Substitutions in a minibinder against PurS

The target is phosphoribosylformylglycinamidine synthase subunit PurS.

Target sequence: MKEFHVEVYVRIKKSLLEPQGITIEKAMRRLGMQNIRNTRVGKLIEFDIEAENEDAARTQVEEISNKLLANPVIEDFEYRIYQKCQD

Starting binder sequence: SSNLSEEEKREALKELRELHEELAEKVSKKAEEEESVELEIAVIHVERFIEYIENALFTEELEEYIKLAKLMIEYYEKKLNQ

Modelled complex:
Amino acid sequence: MKEFHVEVYVRIKKSLLEPQGITIEKAMRRLGMQNIRNTRVGKLIEFDIEAENEDAARTQVEEISNKLLANPVIEDFEYRIYQKCQD
Amino acid sequence: SSNLSEEEKREALKELRELHEELAEKVSKKAEEEESVELEIAVIHVERFIEYIENALFTEELEEYIKLAKLMIEYYEKKLNQ
Repeated sequence: MKEFHVEVYVRIKKSLLEPQGITIEKAMRRLGMQNIRNTRVGKLIEFDIEAENEDAARTQVEEISNKLLANPVIEDFEYRIYQKCQD
Repeated sequence: SSNLSEEEKREALKELRELHEELAEKVSKKAEEEESVELEIAVIHVERFIEYIENALFTEELEEYIKLAKLMIEYYEKKLNQ
């Protein structure tokens, strides 16, 4: 078994408004950043997972992300998997 | 709904948030009674959507949030009635 670190990025679907981003963008503009647009807030969910190999880890991460970590109606997810160095 | 003032739209969205809170309680109770992982996951999703609506109350374009909130009520009510 190998150990992997996982970063799951959960975002409101691009077709939907993301209200925290709207509020933060207004604040950033008031602080002088007039040249920005499309500000959105998402969630980062991190965990370690044991799996036989990276493909097995990907399958498990995709399943839990799709079932639990993202609401499939209003959110999409992406993820990154890194094998941990075991010194 | 399209003829509502901004104040009336904001109050409508607040009512929809309250309906989601009530729905979360009903789904949670049923999840416990039936020992249902699917319903437990649904509670987590409804609670995150409540946060989404709460943030939306301080923004504009409230018609879009109202439309989505009504759709989400129907979606979770169907899960409750399975």

All structures and binding outcomes here are computed predictions, and none is an experimental measurement.

Trial 1. R48E/A56F changes helix 2 of the starting binder, which is the first incumbent. R48 hydrogen-bonds to the backbone of target L68 and L69 and forms a salt bridge with target E75, while A56 rests against target P19. The variant is predicted to bind far worse, and no reliable complex emerges. Glutamate cannot donate those hydrogen bonds and would face a like charge, and phenylalanine may be too large beside the proline. Either could be responsible.

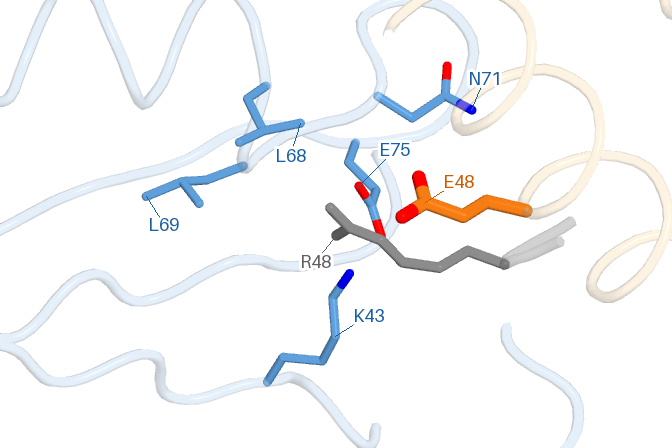
R48E near target K43, L68, L69, N71 and E75, with the old side chain gray, the new one orange and target residues blue. The close-ups each come from a single predicted structure, whose polar contacts are dashed; only those that persist from model to model count as bonds in the text.

Trial 2. Y52H/L71P alters helices 2 and 3. Y52 packs against target I12 and P19 and hydrogen-bonds to the backbone of target L17, whereas binder L71 has no lasting contact. The result is a large predicted loss, with the binder's placement uncertain. Histidine may be too short to do the tyrosine's work, but a proline within helix 3 could also disrupt the fold.

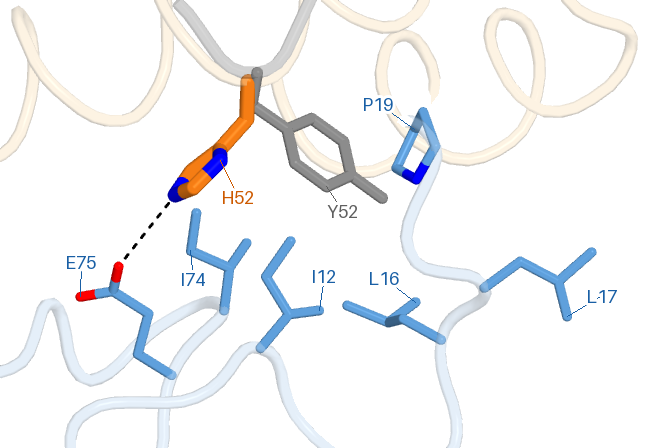
Y52H among target I12, L16, L17, P19, I74 and E75.

Trial 3. H45T/Y52I puts branched side chains at two helix 2 positions. H45 hydrogen-bonds to the backbone of target L68 and lies against target N71, and Y52 touches target I12, L17 and P19. Predicted affinity is much lower, and the model settles on no binding mode. Threonine probably lacks the histidine's reach, and isoleucine has no side-chain hydrogen bond to offer. Their separate costs are unknown.

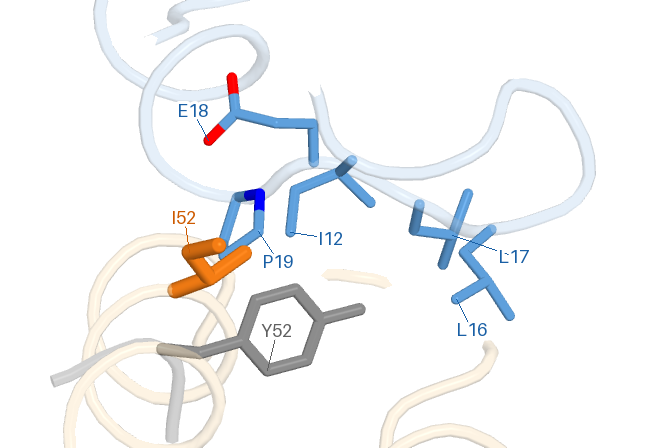
Y52I, superimposed on the incumbent's pose, with target I12, L16, L17, E18 and P19.

Trial 4. V46I/N55D makes two modest changes in helix 2. V46 has no regular contact with the target, and N55 sits against target P19 and Q20. This pair is predicted to bind better and becomes the incumbent. D55 keeps the packing and adds a hydrogen bond to Q20, plausibly because a carboxylate is a strong acceptor. I46 stays off the target but could contribute through the binder's own packing, so the credit cannot be divided.

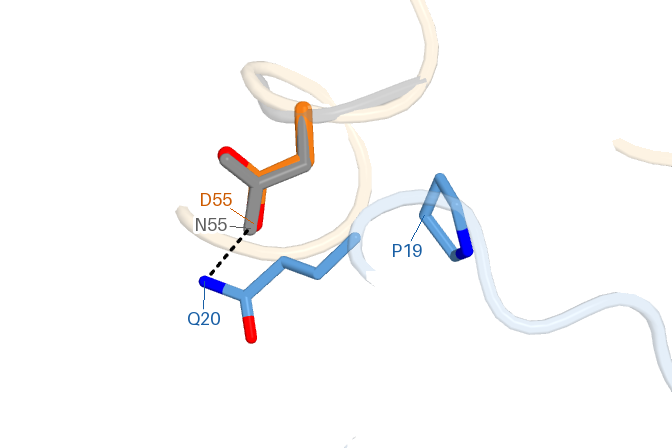
N55D beside target P19 and Q20.

Trial 5. L4M/E32K/E61Y combines two positions away from the interface with E61, in the loop between helices 2 and 3, which only grazes target L17. The modelled interface deteriorates. Y61 packs against target L17 and I22, and binder R48 and E51 engage target K43, the latter through a salt bridge. However, binder Y52 trades its L17 hydrogen bond and P19 packing for contact with target I74. That rearrangement may cost more than the new contacts return.

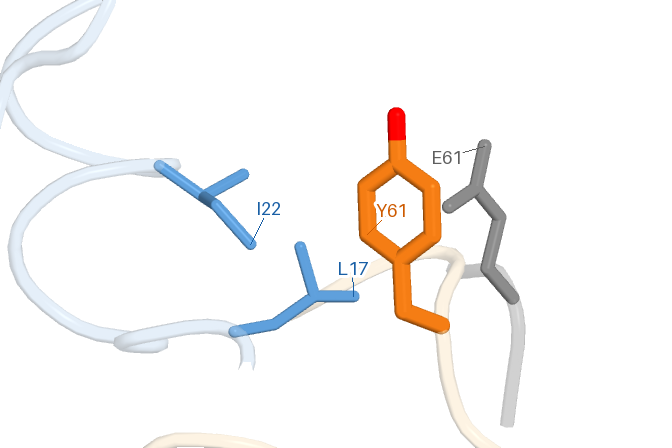
E61Y with target L17 and I22.

Trial 6. S28K/Y65S replaces a helix 1 serine that has no target partner and a helix 3 tyrosine that covers target L17 and P19. Together they are expected to hurt binding. K28 makes no contact, S65 merely brushes L17, and binder D55 loses its hydrogen bond to target Q20. Binder E61 now leans on L17, but a serine at 65 probably leaves too much of this nonpolar surface uncovered.

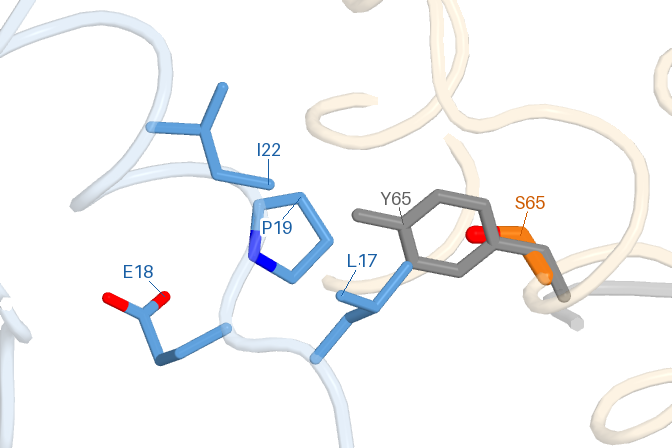
Y65S near target L17, E18, P19 and I22.

Trial 7. K9L/E38D changes residues in helices 1 and 2, neither in steady contact with the target. Predicted affinity is essentially unchanged, and the incumbent stays. D38 forms a salt bridge with target K67, which binder I41 now touches too, while binder R48 loses its bridge to target E75. The gains and the loss may cancel.

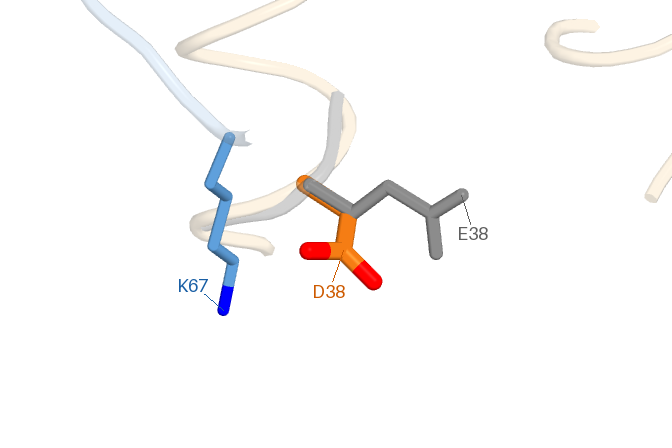
E38D and target K67.

Trial 8. E60L/Y65H/L68R alters the loop and helix 3. E60 hardly reaches target K26, Y65 covers target L17 and P19, and binder L68 packs against target L16 and I74. Binding is predicted to be far worse, with no dependable structure for the complex. Arginine would bring a charge between nonpolar side chains, and histidine offers less hydrophobic surface than tyrosine. Both are plausible causes.

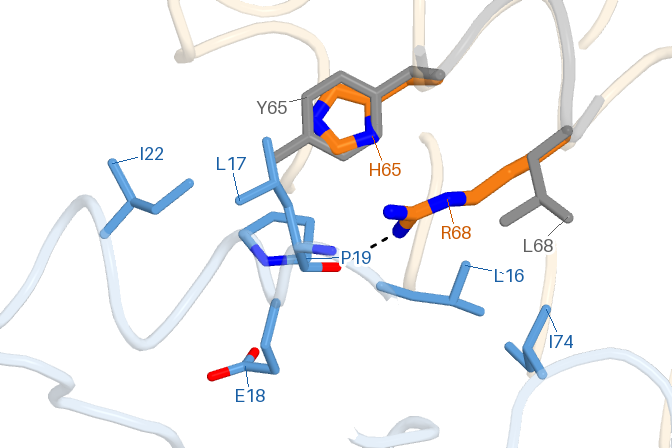
Y65H and L68R with target L16, L17, E18, P19, I22 and I74.

Trial 9. E60K/Y65E/L68K revisits those positions: the glutamate near target K26, the tyrosine on target L17 and P19, and the leucine on target L16 and I74. The predicted loss is again large, and the binder finds no clear placement. Burying charged groups means stripping away their water, so this result and trial 8 suggest that the patch needs nonpolar partners, although neither isolates a position.

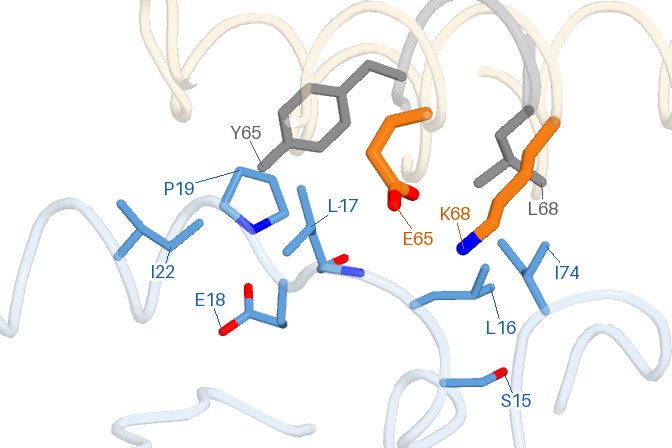
Y65E and L68K, overlaid on the incumbent's pose, with target S15, L16, L17, E18, P19, I22 and I74.

Trial 10. A12K/E61Y pairs a helix 1 position that lacks target contacts with the loop glutamate at the edge of target L17. Predicted affinity is lower. The changes repeat those of trial 5: Y61 reaches target L17 and I22, binder R48 and E51 engage target K43, and binder Y52 leaves target L17 and P19 for I74. Seeing this with different accompanying substitutions points toward Y61 as the source.

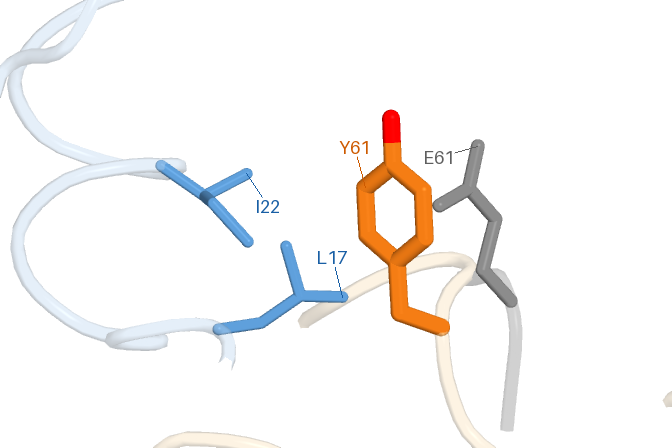
E61Y alongside target L17 and I22.

Trial 11. I44W/H45F/M72Y places new aromatic side chains in helices 2 and 3. I44 touches target L68, H45 bonds to that residue's backbone and touches target N71, and M72 lies on target V73 and I74. The modelled interface deteriorates sharply, leaving no trustworthy binding mode. Phenylalanine cannot replace the histidine's hydrogen bond, and the added bulk may hold the helices away from the target.

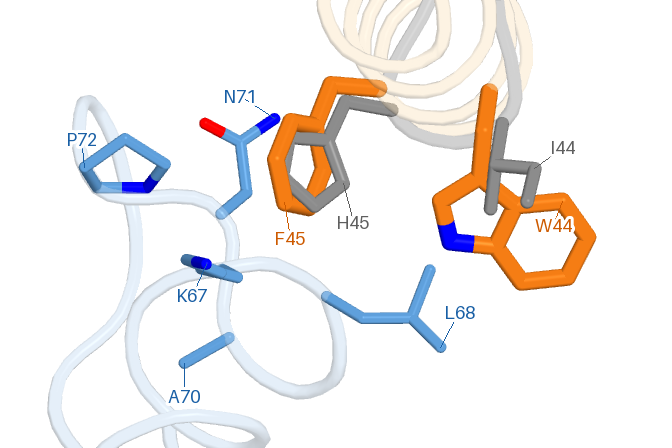
H45F and I44W near target K67, L68, A70, N71 and P72.

Trial 12. E54K/E61Y reverses a helix 2 charge that has no steady target partner and replaces the glutamate skimming target L17. This combination is expected to hurt greatly. Y61 again packs against target L17 and I22, and binder Y52 abandons target L17 and P19 for I74 and a hydrogen bond to E75. Binder E60 gains a salt bridge with target K26. These contacts do not explain why the drop exceeds those of trials 5 and 10, though E54K may act indirectly.

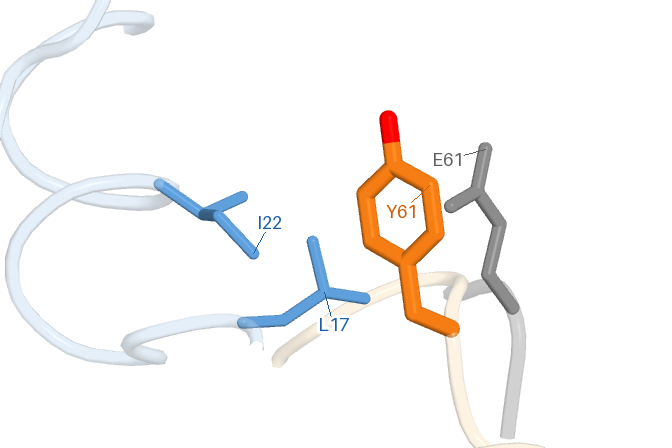
E61Y shown with target L17 and I22.

Trial 13. I53L/F58K/Y76F changes two helix 2 residues without lasting target contacts, plus Y76 in helix 3, which hydrogen-bonds to target N71. The variant is a predicted gain and becomes the incumbent, retaining V46I/N55D. L53 remains off the target, K58 lightly touches target T23, and F76 only grazes N71. The Y76 hydrogen bond thus appears dispensable here. The contacts do not account for the gain, which might arise within the binder itself.

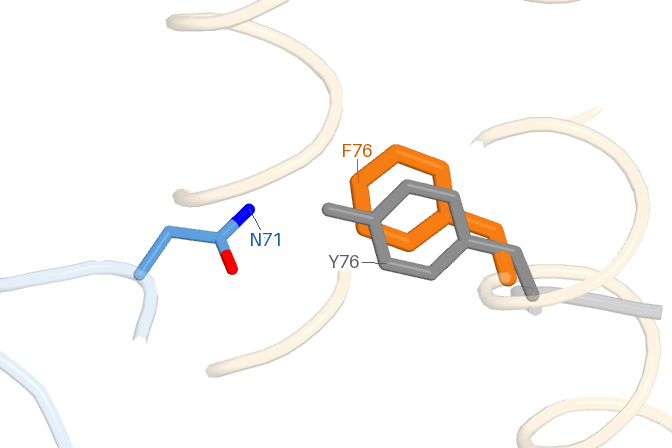
Y76F next to target N71.

Trial 14. E38D/Y65S shortens a helix 2 glutamate that makes no regular contact and removes the ring covering target L17 and P19. It is predicted to bind much worse than the new incumbent. D38 bridges to target K67 and binder I41 packs there too, but S65 scarcely meets L17. Since E38D was part of a neutral pair in trial 7 and Y65S part of a predicted loss in trial 6, the missing ring is the likelier cause.

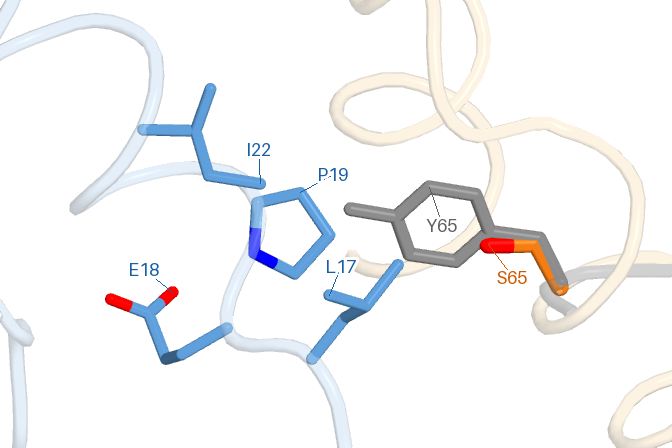
Y65S with target L17, E18, P19 and I22.

Trial 15. L4M/E21I/E61Y alters two residues clear of the target and the loop glutamate that just reaches target L17. The outcome is a predicted loss. Y61 makes its usual contacts with target L17 and I22, and this time binder Y52 keeps its partners. Instead, binder D55 loses its hydrogen bond to target Q20, and binder L68 parts from target L16. A ring at 61 may fit poorly with the surrounding interface even when Y52 holds.

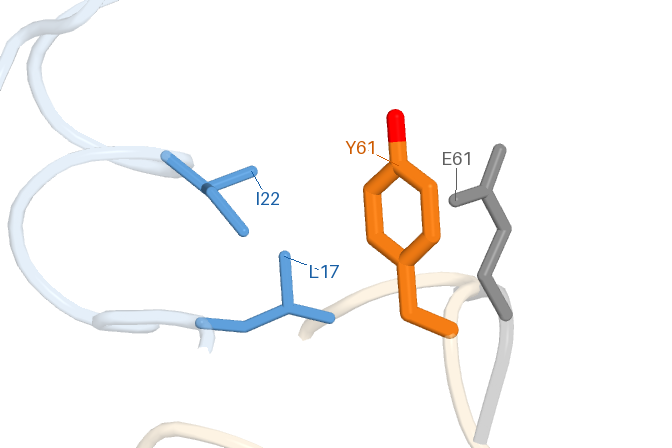
E61Y against target L17 and I22.

Trial 16. E38D/E61Y/L71F touches helix 2, the loop and helix 3. Of the old binder residues, only E61 meets the target, and only marginally, at L17. The variant is predicted to bind worse. Yet D38 and binder I41 engage target K67, Y61 packs against target L17 and I22, F71 reaches target V73, and binder E60 bridges to target K26. With nothing visibly lost, the contacts leave the result unexplained, though E61Y once more accompanies a decline.

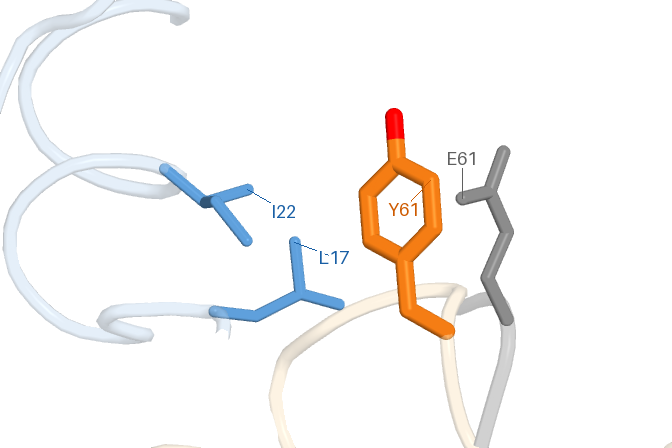
E61Y near target L17 and I22.

Trial 17. I44L/M72G/F76Y changes I44, which rests on target L68, M72, which lies on target V73 and I74, and F76, which brushes target N71. Predicted affinity is about the same, so the incumbent is kept. L44 has only a light contact, G72 has none, and binder R48 loses its hydrogen bond to target L69. In exchange, Y76 bonds to N71 and packs against V73, binder H45 adds a backbone hydrogen bond with N71 and touches target P72, and binder Y52 reaches I74. Neighbours seem able to compensate for the methionine.

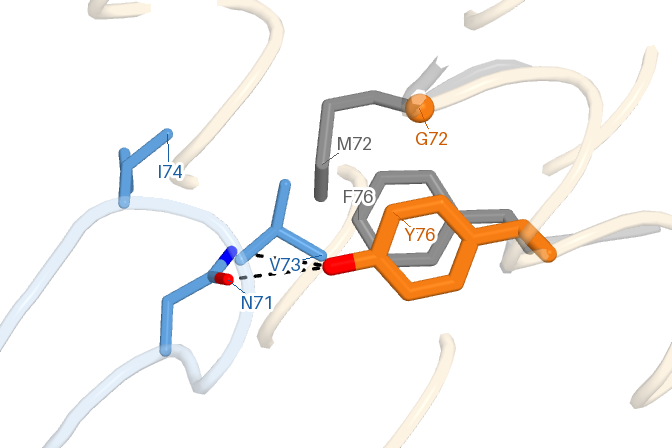
M72G and F76Y with target N71, V73 and I74.

Trial 18. H45Y/D55S replaces two polar residues in helix 2. H45 bonds to the backbone of target L68 and touches target N71, while D55 lies against target P19 and Q20 and bonds to the latter. Predicted affinity falls steeply, and the complex is no longer reliably modelled. Tyrosine is probably too long to reproduce the histidine's geometry, and serine may fall short of Q20.

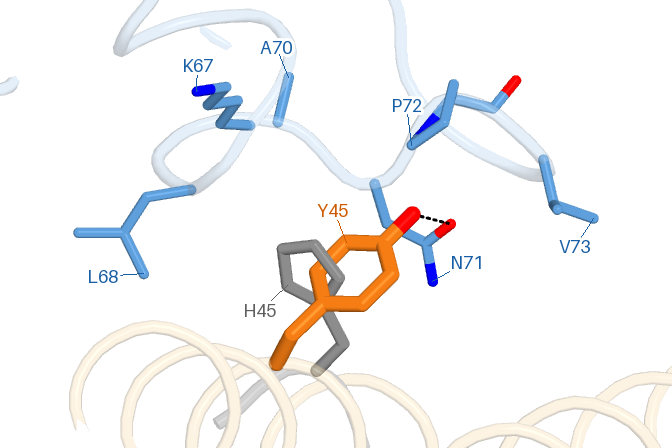
H45Y among target K67, L68, A70, N71, P72 and V73.

Trial 19. H45V/R48I/Y75F removes polar groups from helices 2 and 3. H45 bonds to the backbone of target L68, and R48 to that of target L68 and L69. R48 also pairs with target E75, despite the like charge of target K43 nearby, and Y75 rests on target V73. The substitutions are expected to hurt severely, and no convincing complex forms. Valine and isoleucine would leave the target backbone without those side-chain donors, a likelier cause than the conservative Y75F.

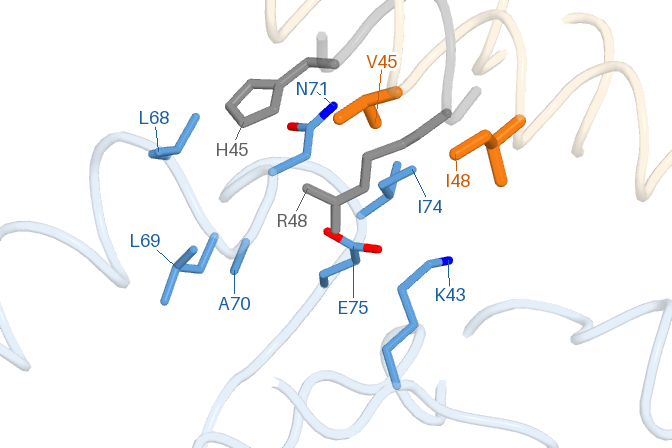
R48I and H45V, laid over the incumbent's pose, with target K43, L68, L69, A70, N71, I74 and E75.

The best design overall comes from trial 13 and carries V46I/I53L/N55D/F58K/Y76F. It is predicted to bind far better than the starting binder, and its interface is modelled with confidence.

Final binder sequence: SSNLSEEEKREALKELRELHEELAEKVSKKAEEEESVELEIAVIHIERFIEYLEDALKTEELEEYIKLAKLMIEYFEKKLNQ

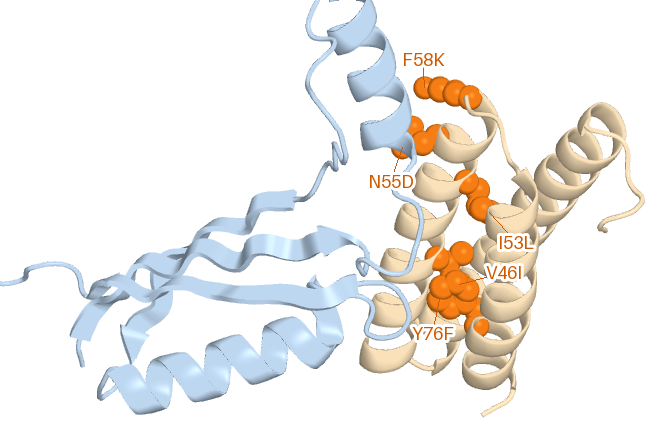
The whole final complex, with the target pale blue, the binder pale orange and side chains that differ from the start as orange spheres.

The predictions favor a binder that combines hydrogen bonds to the target's backbone with nonpolar cover for its loops. In helix 2, they favor histidine at 45 and arginine at 48 as donors to target L68 and L69, with the arginine also pairing with target E75. Tyrosine at 52 packs against target I12 and P19 and bonds to the backbone of L17. Every variant replacing one of these three residues loses its defined binding mode, although each carries other substitutions too. Aspartate at 55 appears to suit target Q20, and small A56 and T59 fit against target P19.

In helix 3, the predictions favor tyrosine at 65 over target L17 and P19, and leucine at 68 against target L16 and I74. Binder I41 and I44 on target L68, F49 on I74, E64 on L17 and Y75 on V73 complete the surface, along with M72 on V73 and I74. The methionine seems replaceable when neighbours compensate, and position 76 can do without a hydroxyl.

The predictions disfavor small or charged residues at 65, positive charge at 68, proline within helix 3, several bulky additions at once, and tyrosine at 61, which accompanies a predicted loss in every combination tried. Extra peripheral salt bridges to target K26, K43 or K67 come with no predicted gain, so preserving the central contacts appears to matter more than adding new ones around them.